# Side chains at the surface of a major tropism determinant domain

A proline, its side chain closed into a ring, sits on a strand of our target, a bacterial protein containing a major tropism determinant N-terminal domain. How should a 93-residue minibinder meet it and its neighbours? Every structure and every change in binding here is computed, and none has been checked by measurement.

The target: MSEIKIRRRSRDLPITLSTATASATTIRMEDFAGGVVELGTMSTNATSLQMWGASTDTGPYRRVYKTDGSVADITLAPSTTDGRIYALPDEVFALQFLRVVSATTNSTGTVGIVTLKS

The starting binder: SEEEKLQKELDKIIALLKRVLKLFEKEGKKLIANRLKFAIRMLERLQDGGSIEMALEMVKNFVMKNMSPKYKRPFEKEMDEKMRRFRRILHHQ

Here is the predicted structure of the unmutated complex.
Amino acid sequence: MSEIKIRRRSRDLPITLSTATASATTIRMEDFAGGVVELGTMSTNATSLQMWGASTDTGPYRRVYKTDGSVADITLAPSTTDGRIYALPDEVFALQFLRVVSATTNSTGTVGIVTLKS
Amino acid sequence: SEEEKLQKELDKIIALLKRVLKLFEKEGKKLIANRLKFAIRMLERLQDGGSIEMALEMVKNFVMKNMSPKYKRPFEKEMDEKMRRFRRILHHQ
Repeated sequence: MSEIKIRRRSRDLPITLSTATASATTIRMEDFAGGVVELGTMSTNATSLQMWGASTDTGPYRRVYKTDGSVADITLAPSTTDGRIYALPDEVFALQFLRVVSATTNSTGTVGIVTLKS
Repeated sequence: SEEEKLQKELDKIIALLKRVLKLFEKEGKKLIANRLKFAIRMLERLQDGGSIEMALEMVKNFVMKNMSPKYKRPFEKEMDEKMRRFRRILHHQ
């Protein structure tokens, strides 16, 4: 009996960091309930990733906040020698579209991969 | 099959990038080499043709930005040829 493959519901998407929301990779969030972002080595002066959400792929994009009124950012633990994996904040999984940007210019050009799972 | 043809062309591109990785390592560009190593692993992991195409553009730009001038044109020619073949299979041209 052959195994049904639809339970393998993951999507890997390449990203390159910058501080500009307009140039950030648009990530379609439909059908996913969890995920991570893995970043390669980067400047230790990088601080955080900002989560920006929209109802359409072109926007407008708005900063995602938690219900307590604080931003739904990822705090980075950057390394010049190792990559890092960070959980995406729970709040982004209610979005139709997500863009991830760095708070600081010293992370510009960092390559990463976003993995979404249902 | 088309998937086998795509994988075969991707393997050729990855082989080219692994040669570039050795070049960066020989030149002592350790940070650049580590970033390229991550990018190669990303290419090996991606399963969607569109995502792979996007990643190839990102990796090409990264290599071109960091490569010594004397290697840029030979790399660009070979990379563009291979990427063109990959895109042709992906888009049925």

The binder's second and third helices, and the loop between them, face the target. Each mutant is made from, and compared with, the working design, meaning the best so far.

## Methionine in place of Phe38

Would dropping the mutant with methionine in place of Phe38 mean missing a better binder?

Result: No, predicted binding declines. From the second helix, phenylalanine covers the target's Glu38, Leu39, Gly40, Val111 and Gly112. The mutant finds no reliable placement. Glycines leave a flat surface, which probably suits a ring better than a flexible chain.

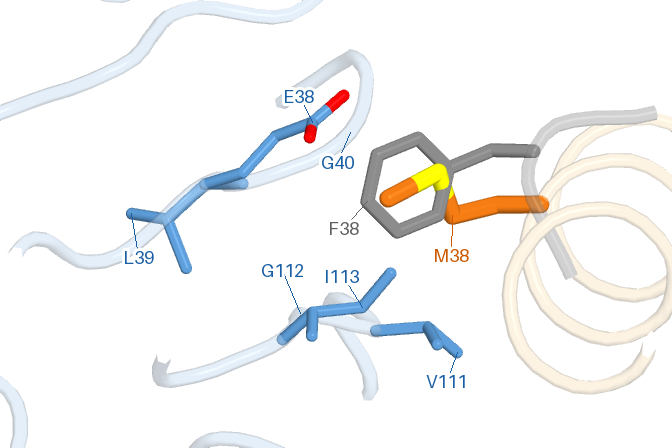
Methionine in place of Phe38 near the target's Gly40 and Val111, with the old side chain gray, the new one orange and target residues blue. Each close-up shows one of several predicted models, with close polar atoms joined by dashes; some don't hold up in repeat predictions, and the text doesn't count them.

## Lysine in place of Arg35

Is lysine in place of Arg35 deleterious to binding?

Result: No, it is predicted to be neutral. This second-helix arginine hydrogen-bonds to the backbone of the target's Thr41, which lysine only grazes. The binder's Leu31 leaves the target's Thr80, while its Asp48 gains contact with the target's Arg8 and Arg9, perhaps compensating. We keep arginine.

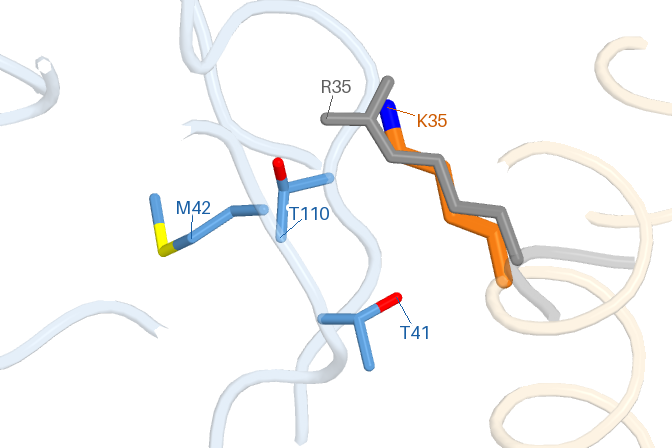
Lysine in place of Arg35, beside the target's Thr41 and Thr110.

## Phenylalanine in place of Gln47

Would phenylalanine in place of Gln47 help or hurt the interaction?

Result: Hurt, the prediction says. The loop glutamine lies against the target's Arg8 and hydrogen-bonds to it. Phenylalanine's ring cannot make that bond, which may be why the mutant's position is uncertain.

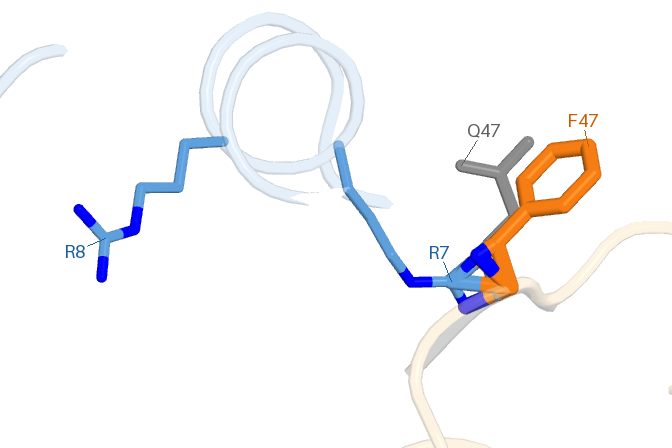
Phenylalanine in place of Gln47, near the target's Arg7 and Arg8.

## Glutamate in place of Arg35, tryptophan in place of Leu46

Do glutamate at 35 and tryptophan at 46 make the binder stickier?

Result: No, less sticky as modelled, with no dependable arrangement. Glutamate cannot donate arginine's hydrogen bond, and tryptophan may crowd the spot where the loop leucine meets the target's Asp12 and Pro14. Either could be responsible.

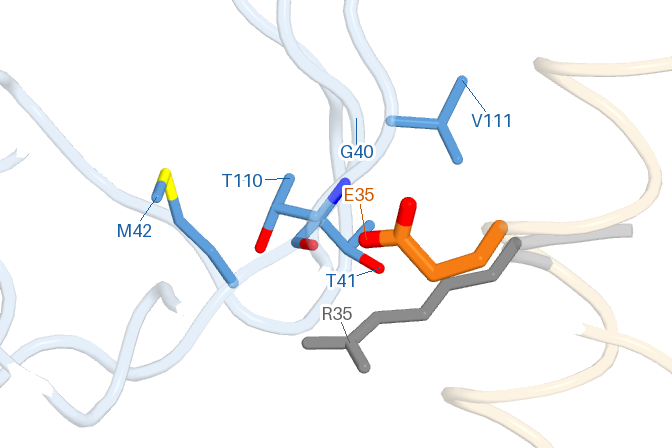
Glutamate in place of Arg35, near the target's Thr41 and Thr110.

## Tyrosine in place of Phe38, arginine in place of Ala55

How do tyrosine at 38 and arginine at 55 affect recognition of the target?

Result: Predicted recognition suffers badly, and the placement is unreliable. Tyrosine adds a hydroxyl to a ring already surrounded by target residues. Arginine puts a long, charged chain where the third helix's small alanine touches the target's Pro14. We cannot separate their effects.

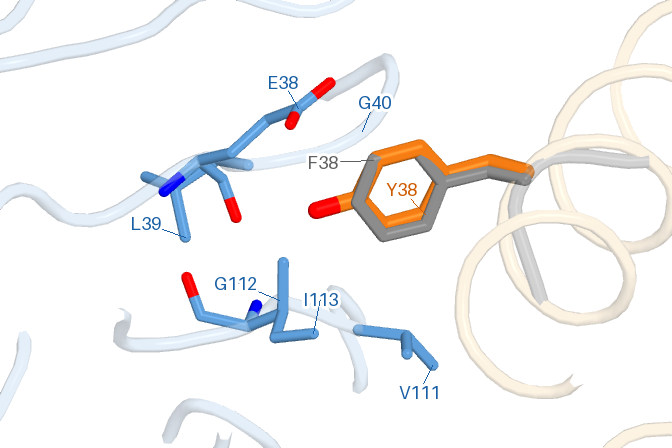
Tyrosine in place of Phe38, laid onto the working design's pose by the target's Gly40 and Val111.

## Proline in place of Leu46

Up, down or flat: where does proline in place of Leu46 send binding?

Result: Far down, by prediction, with no convincing complex. Proline lacks leucine's reach toward the target's Asp12 and Pro14, and its constrained backbone may distort the loop.

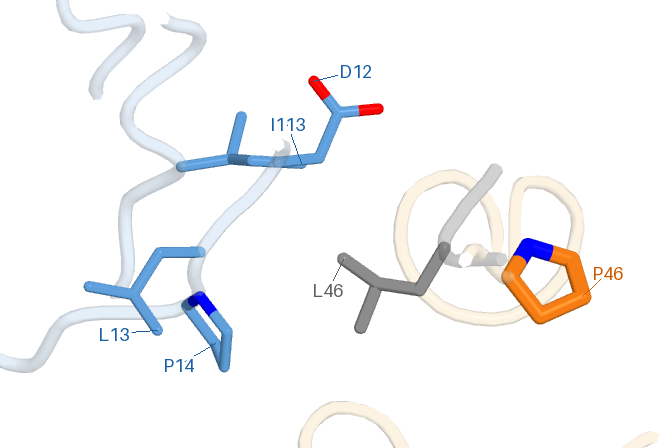
Proline in place of Leu46, overlaid on the working design's pose near the target's Asp12 and Pro14.

## Aspartate in place of Met42

If we set aside aspartate in place of Met42, do we miss a better binder?

Result: No, computed binding falls steeply. From the second helix, methionine nestles among the target's Pro14, Val111 and Ile113. The mutant has no trustworthy placement, plausibly because burying a charge in this nonpolar patch is costly.

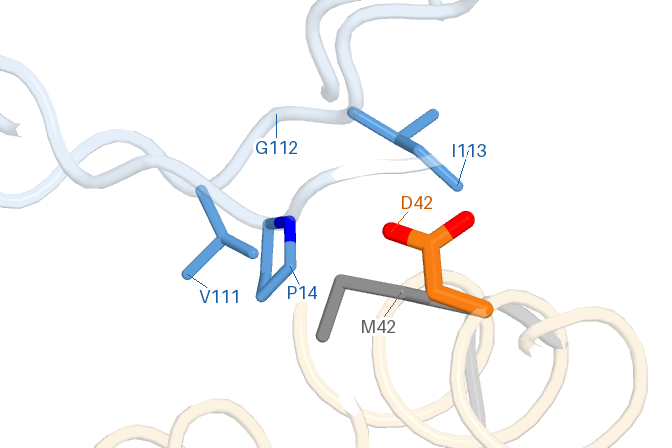
Aspartate in place of Met42, laid onto the working design's pose by the target's Pro14, Val111 and Ile113.

## Glutamate in place of Arg45

Is glutamate in place of Arg45 detrimental?

Result: Yes, predicted binding weakens and the geometry becomes uncertain. At the end of the second helix, arginine forms salt bridges with the target's Asp12 and Glu38 and rests against its Ile113. Reversing the charge presumably turns attraction into repulsion.

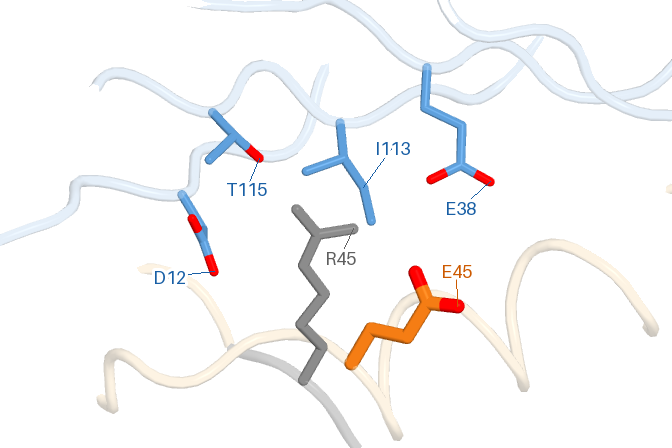
Glutamate in place of Arg45, near the target's Asp12 and Glu38.

## Tryptophan in place of Arg45

Would tryptophan in place of Arg45 help or hurt?

Result: It is expected to hurt, again without a settled placement. Tryptophan offers nonpolar surface for the target's Ile113 but cannot form salt bridges. Since uncharged and negative replacements both lose ground, positive charge seems to matter here.

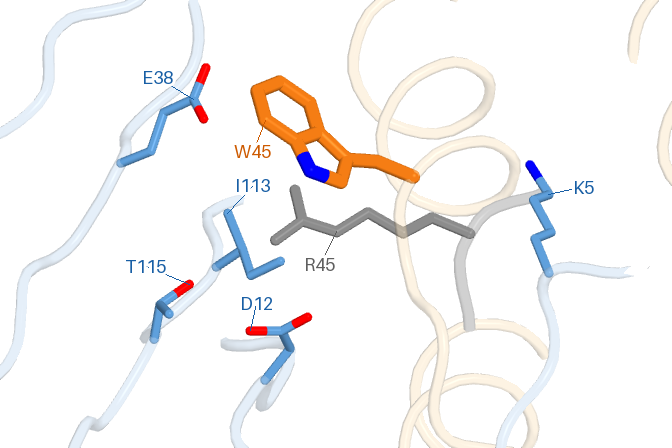
Tryptophan in place of Arg45, near the target's Asp12, Glu38 and Ile113.

## Isoleucine in place of Arg35

Does isoleucine in place of Arg35 make a stickier binder?

Result: No, about equally sticky in the prediction. Isoleucine gives up the hydrogen bond and merely brushes the target's Thr41 and Thr110, while the binder's Met58 gains the target's Thr16. Arginine's bond looks dispensable, though the working design stays unchanged.

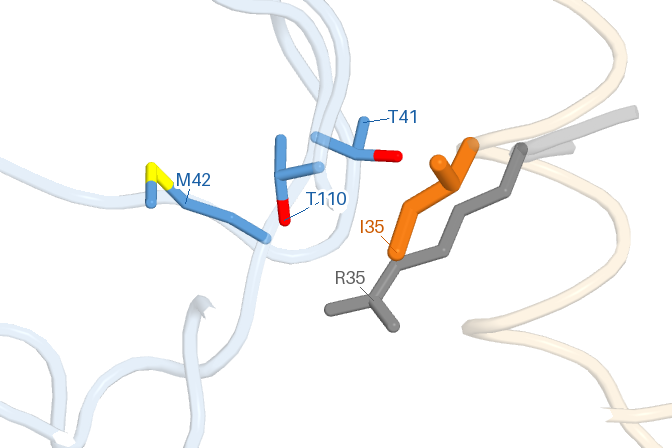
Isoleucine in place of Arg35, beside the target's Thr41 and Thr110.

## Tyrosine in place of Ser51

What does tyrosine in place of Ser51 do to recognition?

Result: Predicted recognition improves. Early in the third helix, serine hardly reaches the target's Asp12, Leu13 and Pro14. Tyrosine lies against Leu13 and Pro14, and this fuller cover probably explains the gain. The binder's Met54 loses the target's Leu13, and its Met58 gains the target's Thr16. Tyr51 enters the working design.

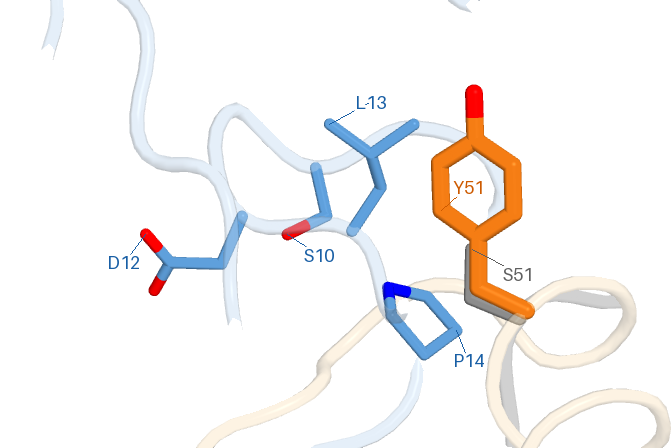
Tyrosine in place of Ser51, by the target's Leu13 and Pro14.

## Isoleucine in place of Asp48

Is binding up, down or flat with isoleucine in place of Asp48?

Result: Sharply down, as computed, with no credible placement. The loop aspartate only skims the target's Ile6 and Ser10, so its contacts explain little. Aspartate often stabilises the start of a helix, and may do so for the third helix here.

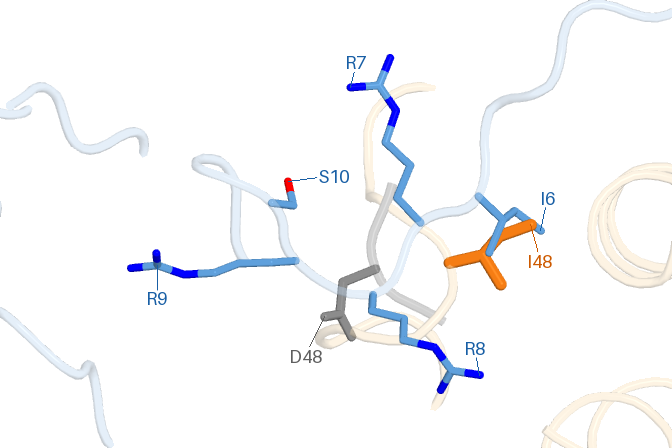
Isoleucine in place of Asp48, overlaid on the working design's pose near the target's Ile6, Arg8 and Ser10.

## Asparagine in place of Tyr51

Would skipping asparagine in place of Tyr51 cost us a better binder?

Result: No, predicted binding is about the same. Asparagine still meets the target's Leu13 and Pro14 and adds a hydrogen bond to its Asp12 backbone, so a ring seems unnecessary. The binder's Gln7 gains the target's Ile6, while its Arg35 loses the working design's hydrogen bond to the target's Thr110. Tyrosine stays.

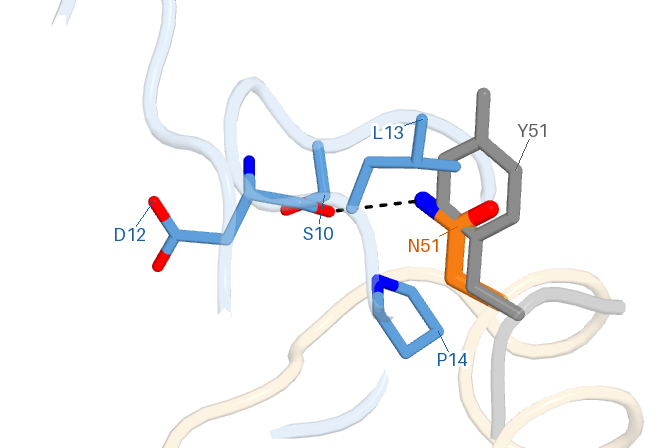
Asparagine in place of Tyr51, by the target's Asp12, Leu13 and Pro14.

## Glycine in place of Asp48

Is glycine in place of Asp48 harmful to binding?

Result: Yes, the mutant is predicted to bind less well. Glycine keeps only a faint contact with the target's Ser10, which the binder's Tyr51 now rests against. With both bulky and tiny replacements losing ground, aspartate plausibly helps shape the loop.

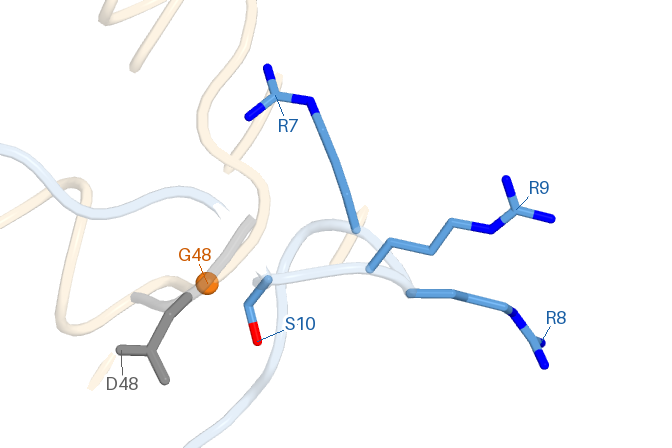
Glycine in place of Asp48, near the target's Arg8 and Ser10.

## Tryptophan in place of Phe38, leucine in place of Met58

Would tryptophan at 38 with leucine at 58 help or hurt?

Result: Hurt greatly, by prediction, leaving the arrangement in doubt. Tryptophan may overfill phenylalanine's site, which now includes the target's Ile113. Branched leucine may not follow the third-helix methionine along the target's Pro14, Ile15 and Thr16. Neither can be singled out.

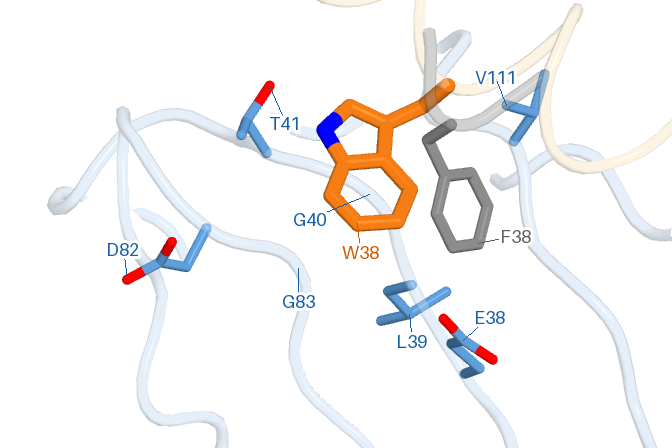
Tryptophan in place of Phe38, near the target's Leu39, Gly40 and Val111.

## Glutamine in place of Arg35

Is the binder stickier with glutamine in place of Arg35?

Result: Yes, much stickier as modelled. Arginine's hydrogen bond to the target's Thr110 gives way to one from glutamine to the target's Thr41 backbone. The binder's Lys65 also bonds to the target's Thr108 backbone. A shorter, neutral amide may let both helices settle better, but the starting arginine also reached Thr41, so that bond alone hardly explains the gain. We carry Gln35 forward.

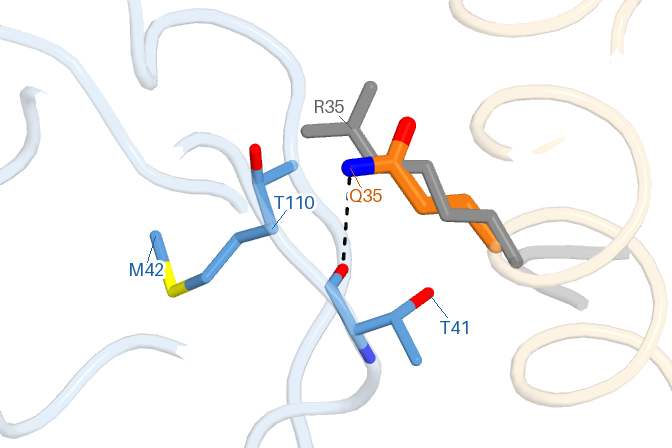
Glutamine in place of Arg35, beside the target's Thr41 and Thr110.

## Alanine in place of Leu43

How does alanine in place of Leu43 change recognition?

Result: Predicted recognition suffers. Neither side chain touches the target steadily, yet the binder shifts, bringing its Ala39 against the target's Val111. This second-helix leucine may support the binder's own fold.

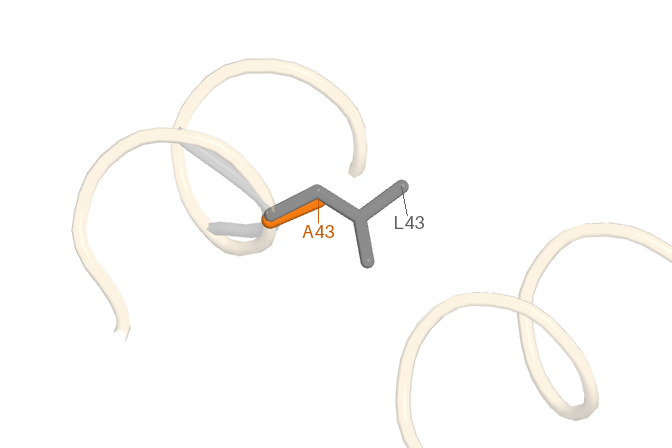
Alanine in place of Leu43, with no target residue close enough to draw.

## Proline in place of Gly49

Up, down or flat for proline in place of Gly49?

Result: Flat, in the prediction. At the start of the third helix, glycine scarcely meets the target's Ile6, whereas proline presses against Ile6 and Arg8. The binder also gains a salt bridge from Glu2 to the target's Arg8, a contact from Lys8 to the target's Met1, and a hydrogen bond from the Leu43 backbone to the target's Lys5. More contacts need not mean better binding, and glycine stays.

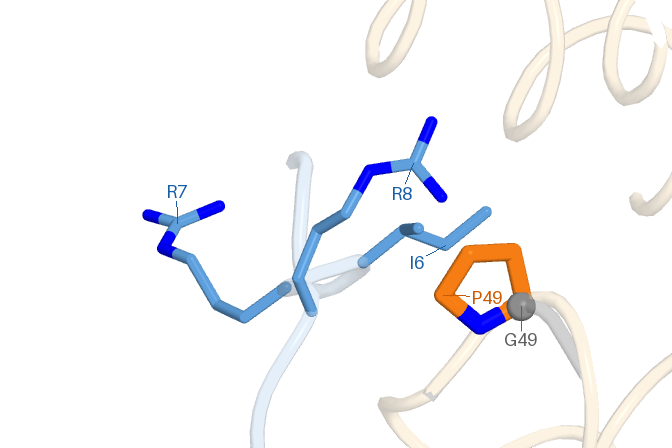
Proline in place of Gly49, by the target's Ile6 and Arg8.

## Proline in place of Gly49, methionine in place of Lys65

Would leaving out proline at 49 with methionine at 65 mean missing a better binder?

Result: Yes, the pair is predicted to bind better, and we keep both. Proline again meets the target's Ile6 and Arg8. In the third helix, methionine trades lysine's hydrogen bond to the target's Thr108 backbone for close contact with Thr108 and Gly109. The binder's Glu2 pairs with the target's Arg8, and its Leu43 and Leu46 backbones bond to the target's Lys5. Since proline alone is neutral, methionine probably brings the gain, though it may need proline alongside.

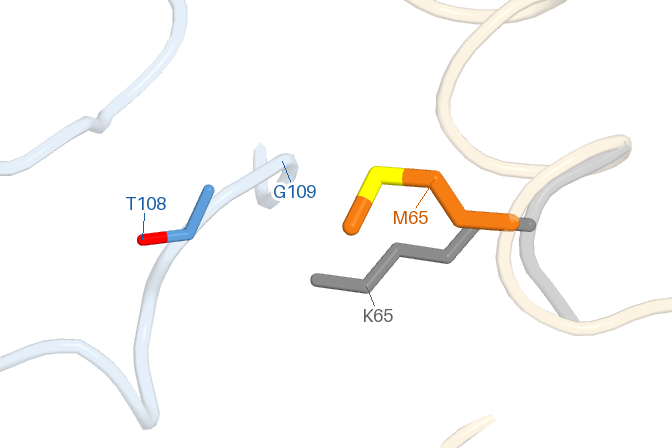
Methionine in place of Lys65, by the target's Thr108 and Gly109.

## What the target wants

The best design overall carries Gln35, Pro49, Tyr51 and Met65. It is predicted to bind far better than the start, with a confidently modelled interface.

Its sequence: SEEEKLQKELDKIIALLKRVLKLFEKEGKKLIANQLKFAIRMLERLQDPGYIEMALEMVKNFVMMNMSPKYKRPFEKEMDEKMRRFRRILHHQ

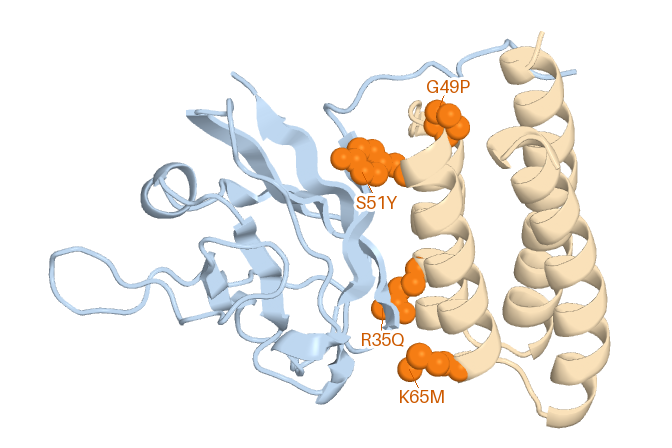
The final complex, with the target pale blue, the binder pale orange and side chains that differ from the start as orange spheres.

The predictions favor a nonpolar centre: the binder's Phe38 over the target's glycine-bearing surface, and its Met42, Leu46, Ala55 and Met58 around the target's Pro14. Beside that centre, they favor positive charge at binder position 45, facing the target's Asp12 and Glu38.

Around the edge, they favor glutamine at binder position 35, tyrosine or asparagine at 51, and methionine at 65 accompanied by proline at 49. They also favor retaining the binder's Gln47, along with Leu43 and Asp48, whose side chains make little contact.

They argue against methionine at 38, negative charge at 42, loss of positive charge at 45, proline at 46 and phenylalanine at 47. Larger rings at 38, tryptophan at 46, glutamate at 35, arginine at 55 and leucine at 58 lose ground only in pairs, so their individual costs remain unknown.